# A nanobody against an iron-molybdenum cofactor biosynthesis protein

The target was a dinitrogenase iron-molybdenum cofactor biosynthesis protein from Clostridium carboxidivorans, possibly just one domain of it.

Target: MLLAYSKYILYIKECLNIEFFMKLQFEFGGEFMNYKVAFVSNDGKNVNENFETSRKLFIFEIKENIAEYLETRESDLCFEERGHNEKHMKTLLNLISDCKAIFVKNIGYMALVFLKFNGIKAFETDYSISDVIEGILSSSFEI

Starting nanobody: DVQLQASGGGSVQAGGSLRLSCVASQNISDFVFMGWYRQVPGSQRERVALISKRRINYAGSVEGRFTISRDNAKNSIYLQMNNLKPEDSAVYYCRAFYGGAYWGQGTQVTVSS

Backbone model:
Amino acid sequence: MLLAYSKYILYIKECLNIEFFMKLQFEFGGEFMNYKVAFVSNDGKNVNENFETSRKLFIFEIKENIAEYLETRESDLCFEERGHNEKHMKTLLNLISDCKAIFVKNIGYMALVFLKFNGIKAFETDYSISDVIEGILSSSFEI
Amino acid sequence: DVQLQASGGGSVQAGGSLRLSCVASQNISDFVFMGWYRQVPGSQRERVALISKRRINYAGSVEGRFTISRDNAKNSIYLQMNNLKPEDSAVYYCRAFYGGAYWGQGTQVTVSS
């Protein structure tokens, strides 16, 4: 109990968005199994790209109350232009089909429905990957 | 690019102690994690200890004997290795993730019986 209160107070004191981190608690709370999460990012530091136009996805495995970087997956896009077509959406889905969740700056309604139908939770944020991971870990193993 | 420089390896008798150091080329406060991995010839690198902003993780084989610590002011992490065993002999690597994954150069730890 004291440890859980301390962690919660620390997140509030760091001026983090309490609603976002409560969503993390709801989704990841009580999870015991290893699972993968994806971050859509152009710099590998912040969640800062939209789902539909993503080029790089940084994949982490959550296990044993720790996050471990696995790999960076790249969209096979030979063009400067990306769109919301079904073929592109299926390509992105295949890149994250083994992930429980994906973190993006923005995601459109059609893409959101597409991911939900395939069992993948999408979270919109512009936090750093470090802060999101800390929120996931605090949610999954909170006492 | 993040550069990591590991040091502190050496030879020691079983039951002895060593302290490894890893210095990053930049501020480490926002790193997703830093940590130590080790590798014996013919095997993949295995996790020894990881440290993030608020959490520490150890491999079961080293828990209670090894201690990871972090000094943000010195851009460094450390691995205090106590009660060393011959099976701890390996090349030890520092790792970090920030904008990408980075490895330091290995430092050899040799524990003789």

The site spanned the target's strand residues Phe58, Phe60 and Ile66 to Tyr69, loops around Lys45 and Glu64, and a helical surface from Ser130 to Ser138. Numbering is sequential along each chain, not by an antibody scheme. All structures and effects on binding were computed, not measured. Every swap was made in the nanobody, on the best design so far, called the incumbent.

## Along the target's strands

The first design was F33Y + L50I + F97Y + Y98D. Originally, Phe33 lay against target Tyr69, Leu50 against Ile66, Phe97 against Phe58, Phe60 and Tyr69, and Tyr98 against Lys45. The design was predicted to bind more tightly and became the incumbent.

Tyr33 and Tyr97 hydrogen-bonded to the target backbone at Tyr69 and Gly44 respectively. Ile50 also reached target Glu68, and Asp98 formed a salt bridge with Lys45. Elsewhere, binder Arg95 gained a bridge to Glu68, while Gly99 lost its backbone bond to Gly44. The added polar partners probably helped, though no swap was isolated.

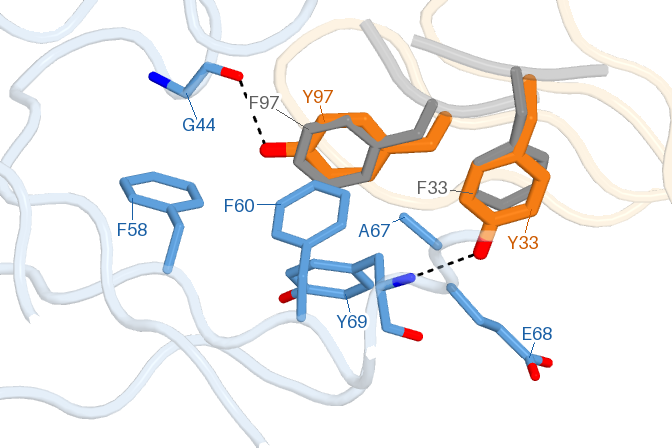
F97Y and F33Y near target Gly44, Phe60 and Tyr69, with old side chains gray, new ones orange and target residues blue. Each close-up shows one of several predicted models, with close polar atoms joined by dashes; a bond that most other predictions lack is treated as absent in the text.

Next came N57H + R95K + D98E + G99I. Asn57 had rested on target Ile66, Arg95 had bonded to Glu68 and the Tyr69 backbone, Asp98 had paired with Lys45, and Gly99 had skimmed the Asp43 to Lys45 loop. The set was predicted to be very harmful. No reliable complex emerged, so the cause was uncertain, but isoleucine may have crowded the loop.

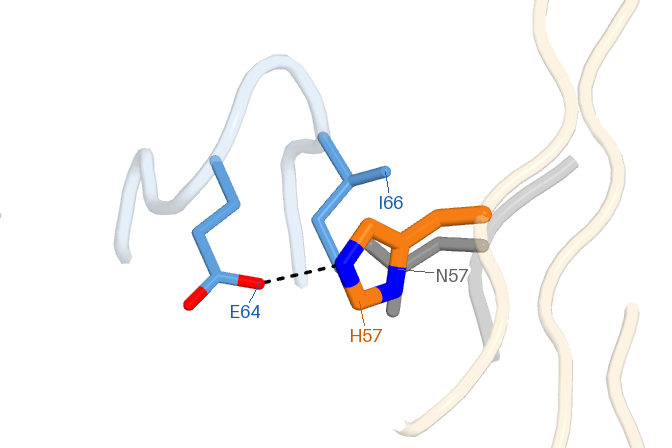
N57H beside target Glu64 and Ile66.

In S52G + R54T + Y97D + G99E, Ser52 had grazed target Ile66, Arg54 had met Tyr11 and Glu134, and Tyr97 and Gly99 had faced the Gly44 loop. Much weaker binding was predicted, with no dependable placement. Losing a ring while adding acids near target Asp43 was a plausible cause.

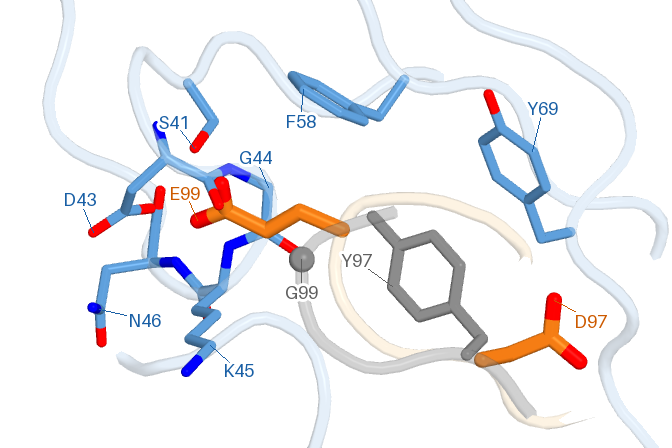
Y97D and G99E laid onto the earlier pose, near target Asp43, Gly44 and Phe58.

Y33L + Y97W replaced the tyrosines that flanked target Tyr69 and bonded to the target backbone. The pair was predicted to be strongly harmful, leaving the binding geometry unresolved. Both hydroxyls were gone, and tryptophan may have been too bulky.

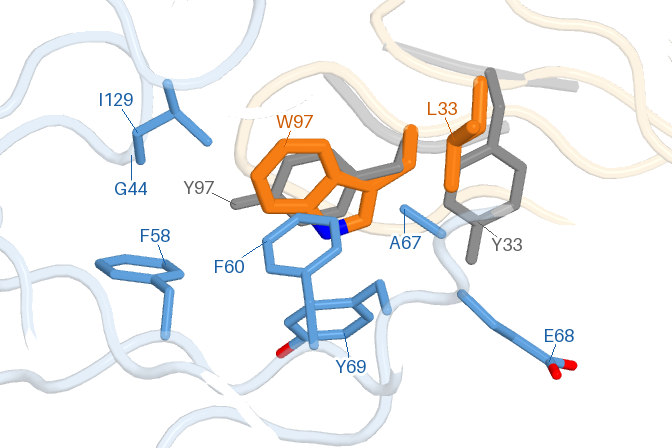
Y97W and Y33L near target Phe58, Phe60 and Tyr69.

## The helical surface and neighboring strands

I50V + R55I + Y97E + A101V altered Ile50, against target Ile66 and Glu68, and Tyr97 and Ala101, both against Tyr69. Arg55 had bridged to target Glu134, leaned on Leu137 and hydrogen-bonded to Asn65 and Ser138. This design was predicted to bind far more weakly and found no convincing position. Isoleucine could not supply arginine's polar bonds, nor glutamate an aromatic face, so either loss may have mattered.

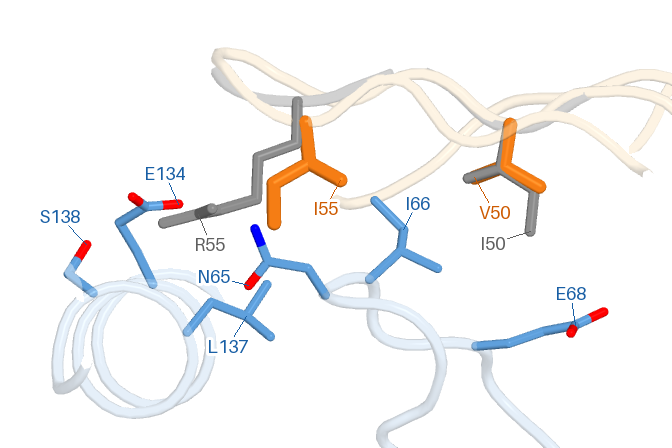
R55I and I50V laid onto the earlier pose, near target Ile66, Glu134 and Leu137.

Before V32L + R54K, Val32 touched target Ser130, and Arg54 lay along Tyr11 and Glu134. The swaps were predicted to be helpful, and this design took over as incumbent. Leu32 reached target Phe60 and Ile133 as well as Ser130, whereas Lys54 only brushed Glu134. Better filling of a hydrophobic patch seemed the likelier reason, although the lysine could have contributed.

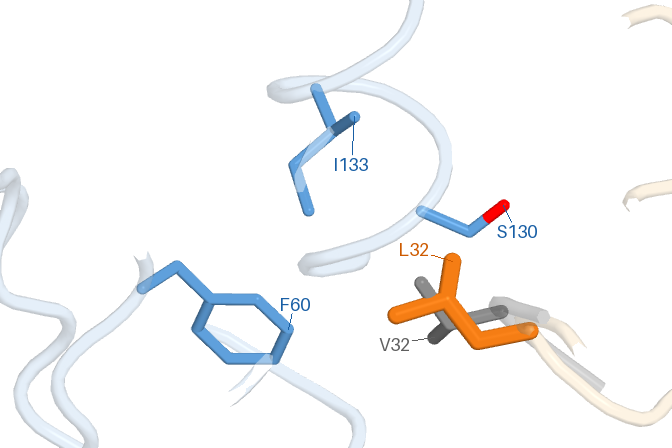
V32L among target Phe60, Ser130 and Ile133.

I50V + R95P + Y97R + G99S changed Ile50 and Arg95, both contacting target Glu68, along with Tyr97 and Gly99 by the Gly44 loop. The prediction was for far weaker binding, without a trustworthy pose. Placing charged Arg97 beside the target's aromatic rings may have been costly.

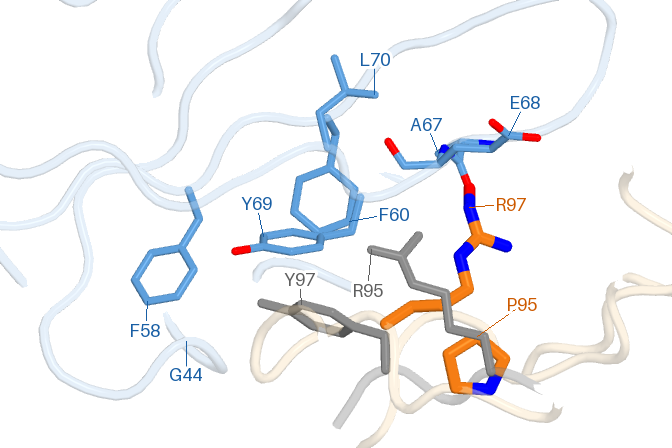
Y97R and R95P near target Phe60, Glu68 and Tyr69.

R55V + G99Q replaced Arg55, then against target Glu134 and Leu137, and Gly99, in faint contact with the loop. It was predicted to be very harmful, and the nanobody could not be placed reliably. A lost salt bridge, a crowded loop or both could have explained this.

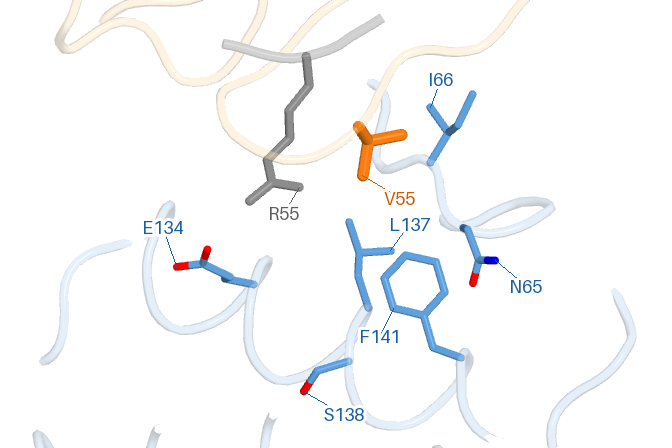
R55V near target Glu134, Leu137 and Ser138.

## Around target Gly44 and Tyr69

Y97F + G99E removed the hydroxyl that bonded to target Gly44 and added a side chain where Gly99 had skimmed the loop. The design was predicted to bind much more weakly. Phe97 still met target Phe58, Phe60 and Tyr69, and Glu99 touched Lys45, but the Gly44 bond and binder Arg95's bridge to Glu68 disappeared. Aromatic packing apparently did not compensate for the lost bonds or the extra acid.

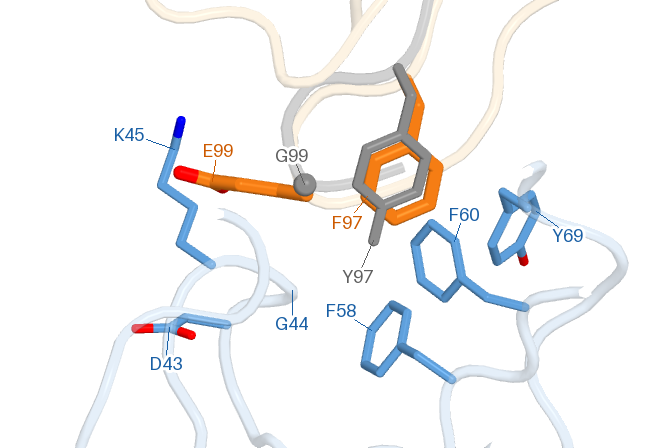
Y97F and G99E near target Gly44, Lys45 and Phe60.

Y33W + K54R changed Tyr33, which lay on target Glu68 and Tyr69 and bonded to the latter's backbone, and Lys54, which grazed Glu134. A large weakening was predicted. Trp33 kept only the packing against Tyr69, and Arg54 made little contact. Despite new hydrogen bonds elsewhere, binder Leu32 left target Phe60 and Ile133, and Arg95 lost its bridge. The larger ring may have shifted the interface.

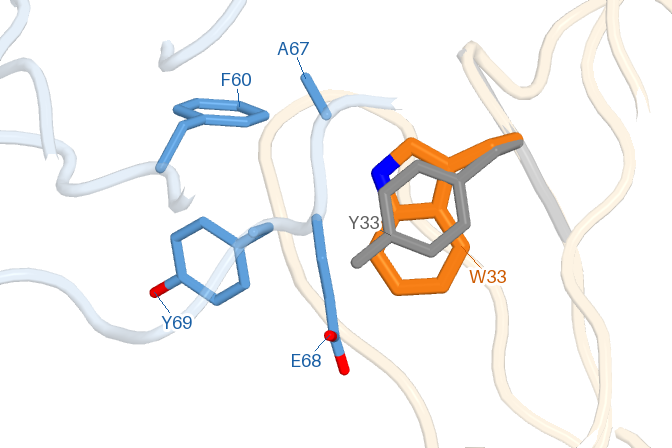
Y33W near target Glu68 and Tyr69, with the old binder laid onto the new pose.

Y33I + D98Y replaced the same tyrosine, along with the aspartate paired with target Lys45. Together they were predicted to be harmless, with binding about unchanged, and the incumbent stayed. Ile33 met target Ile66 instead, while Tyr98 lay along Lys45 and hydrogen-bonded to it. These contacts perhaps offset the losses, which included binder Arg95's bridge and Leu32's contact with target Ile133.

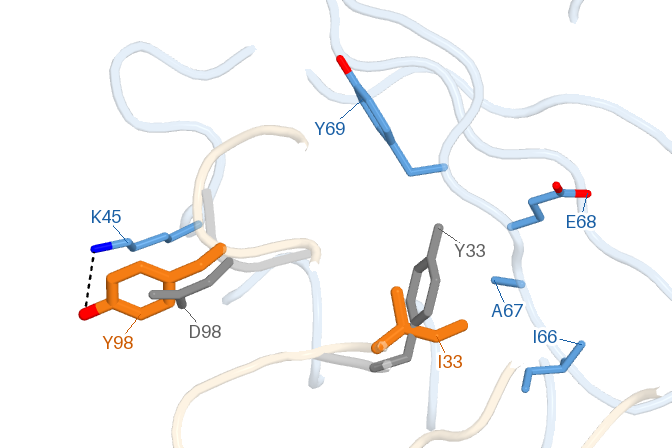
Y33I and D98Y near target Lys45, Ile66 and Tyr69.

Y33R + I50V + Y97D + G99F altered both tyrosines flanking target Tyr69, Ile50 against Ile66, and Gly99 by the loop. The combination was predicted to be severely harmful and yielded no credible arrangement. Trading rings for charges probably suited this aromatic surface poorly.

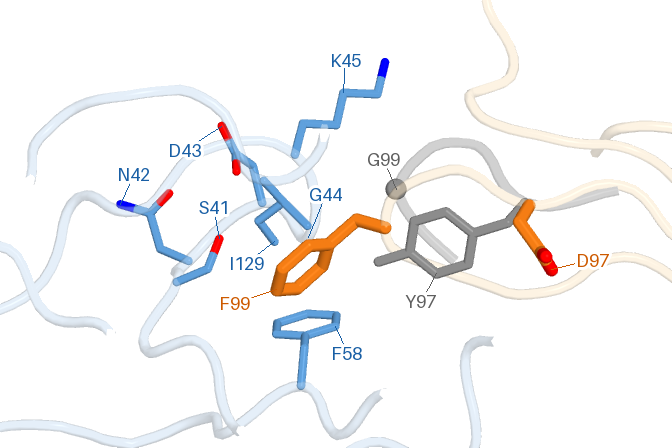
G99F and Y97D laid onto the earlier pose, near target Asp43, Gly44 and Phe58.

Y33F + K54R took away the hydroxyl bonded to target Tyr69's backbone and replaced the lysine grazing Glu134. It was predicted to bind more weakly. Arg54 gained a bridge to Glu134, but Phe33 touched only Tyr69, binder Leu32 left target Phe60 and Ile133, and Asp98 traded its Lys45 bridge for a backbone bond. With Arg54 present in both designs, phenylalanine cost less than tryptophan had, perhaps because it was smaller.

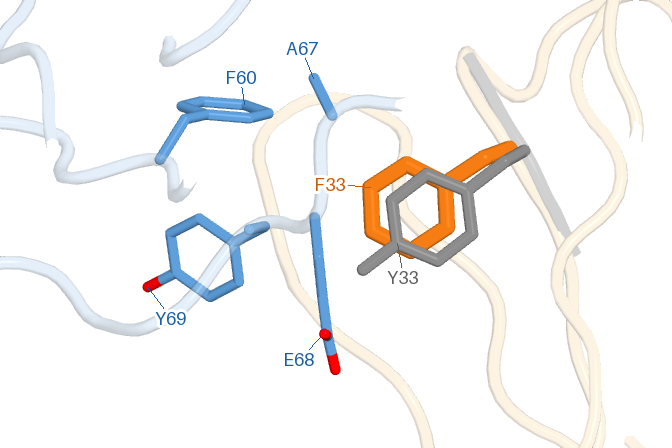
Y33F beside target Glu68 and Tyr69.

## Across the strand face and its edges

L32V + Y33F + I50L + Y97F restored starting residues at Leu32, against target Phe60 and Ile133, at Ile50, against Ile66 and Glu68, and at both backbone-bonded tyrosines. Binding was predicted to be far weaker, with no settled pose. Lost hydroxyls and packing probably contributed, but did not fully explain this, since the starting nanobody had docked with these residues.

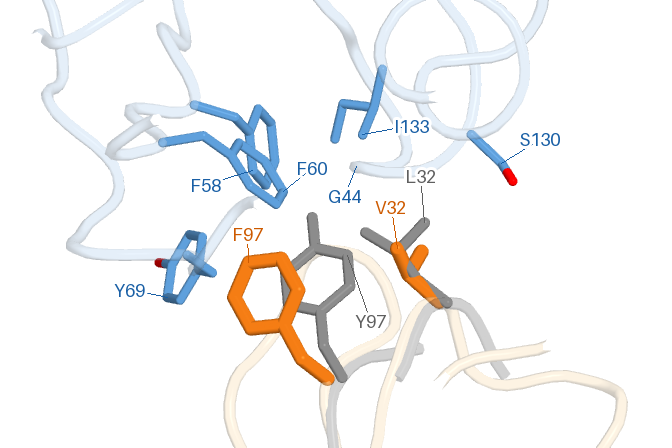
Y97F and L32V laid onto the earlier pose, near target Gly44, Phe60 and Ile133.

In R55K + I56A + R95E + Y97F, Arg55 had paired with target Glu134, Ile56 had brushed Asn65, Arg95 had paired with Glu68, and Tyr97 had bonded to Gly44. These swaps were predicted to be very harmful, and the complex remained uncertain. Glu95 may have repelled Glu68, and the shorter Lys55 may have reached its partner poorly.

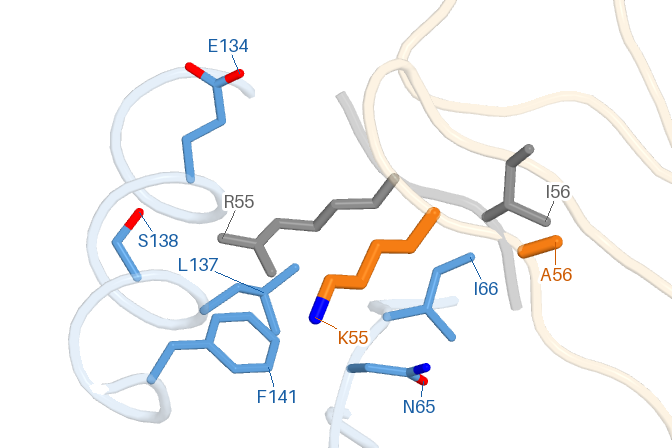
R55K and I56A near target Asn65, Glu134 and Leu137.

R95G + A101P removed Arg95's bonds to target Glu68 and the Tyr69 backbone, and changed Ala101, which rested on Tyr69. The design was predicted to bind more tightly and became the incumbent. Gly95 made no lasting contact, Pro101 stayed against Tyr69, and binder Arg47 gained a salt bridge with target Glu64. Proline may have stiffened CDR3, or glycine relieved crowding, but the contacts alone did not settle it.

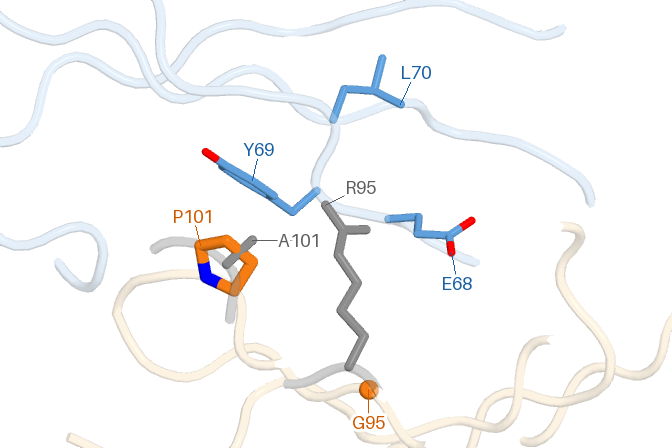
R95G and A101P near target Glu68 and Tyr69.

## What the predictions favored

That last incumbent was the best overall, with a confidently modelled interface and much tighter predicted binding than the start. It carried V32L + F33Y + L50I + R54K + R95G + F97Y + Y98D + A101P.

Final nanobody: DVQLQASGGGSVQAGGSLRLSCVASQNISDFLYMGWYRQVPGSQRERVAIISKKRINYAGSVEGRFTISRDNAKNSIYLQMNNLKPEDSAVYYCGAYDGGPYWGQGTQVTVSS

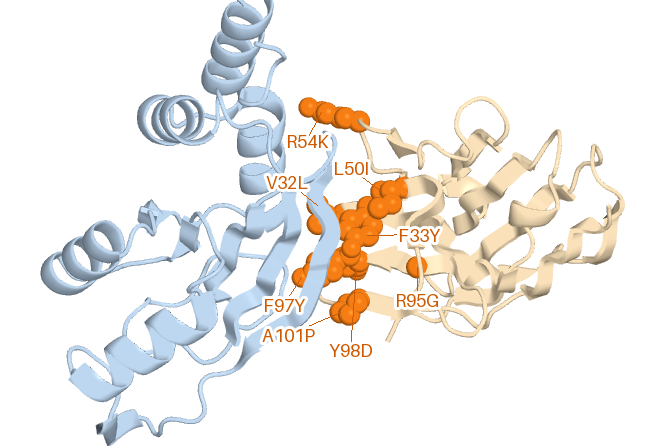
The final complex, with the target pale blue, the binder pale orange and side chains differing from the start as orange spheres.

The predictions favored hydrophobic packing combined with bonds to the target backbone. Binder Leu32 covered target Phe60 and Ile133, Tyr97 joined aromatic packing to a bond with Gly44, and Tyr33 bonded to Tyr69, although isoleucine at 33 was tolerated alongside Tyr98. Binder Ile50 and Tyr37 met target Glu68, and Pro101 met Tyr69. Around the edges, the favored charge pairs were binder Arg55 with target Glu134, Asp98 with Lys45, and Arg47 with Glu64. Arg95's bridge was dispensable, at least alongside Pro101.

The predictions argued against tryptophan at 33 and against replacing binder Arg55, Tyr97 or Gly99. Every design that replaced one of those residues fared far worse, though always with other swaps that may have shared the blame.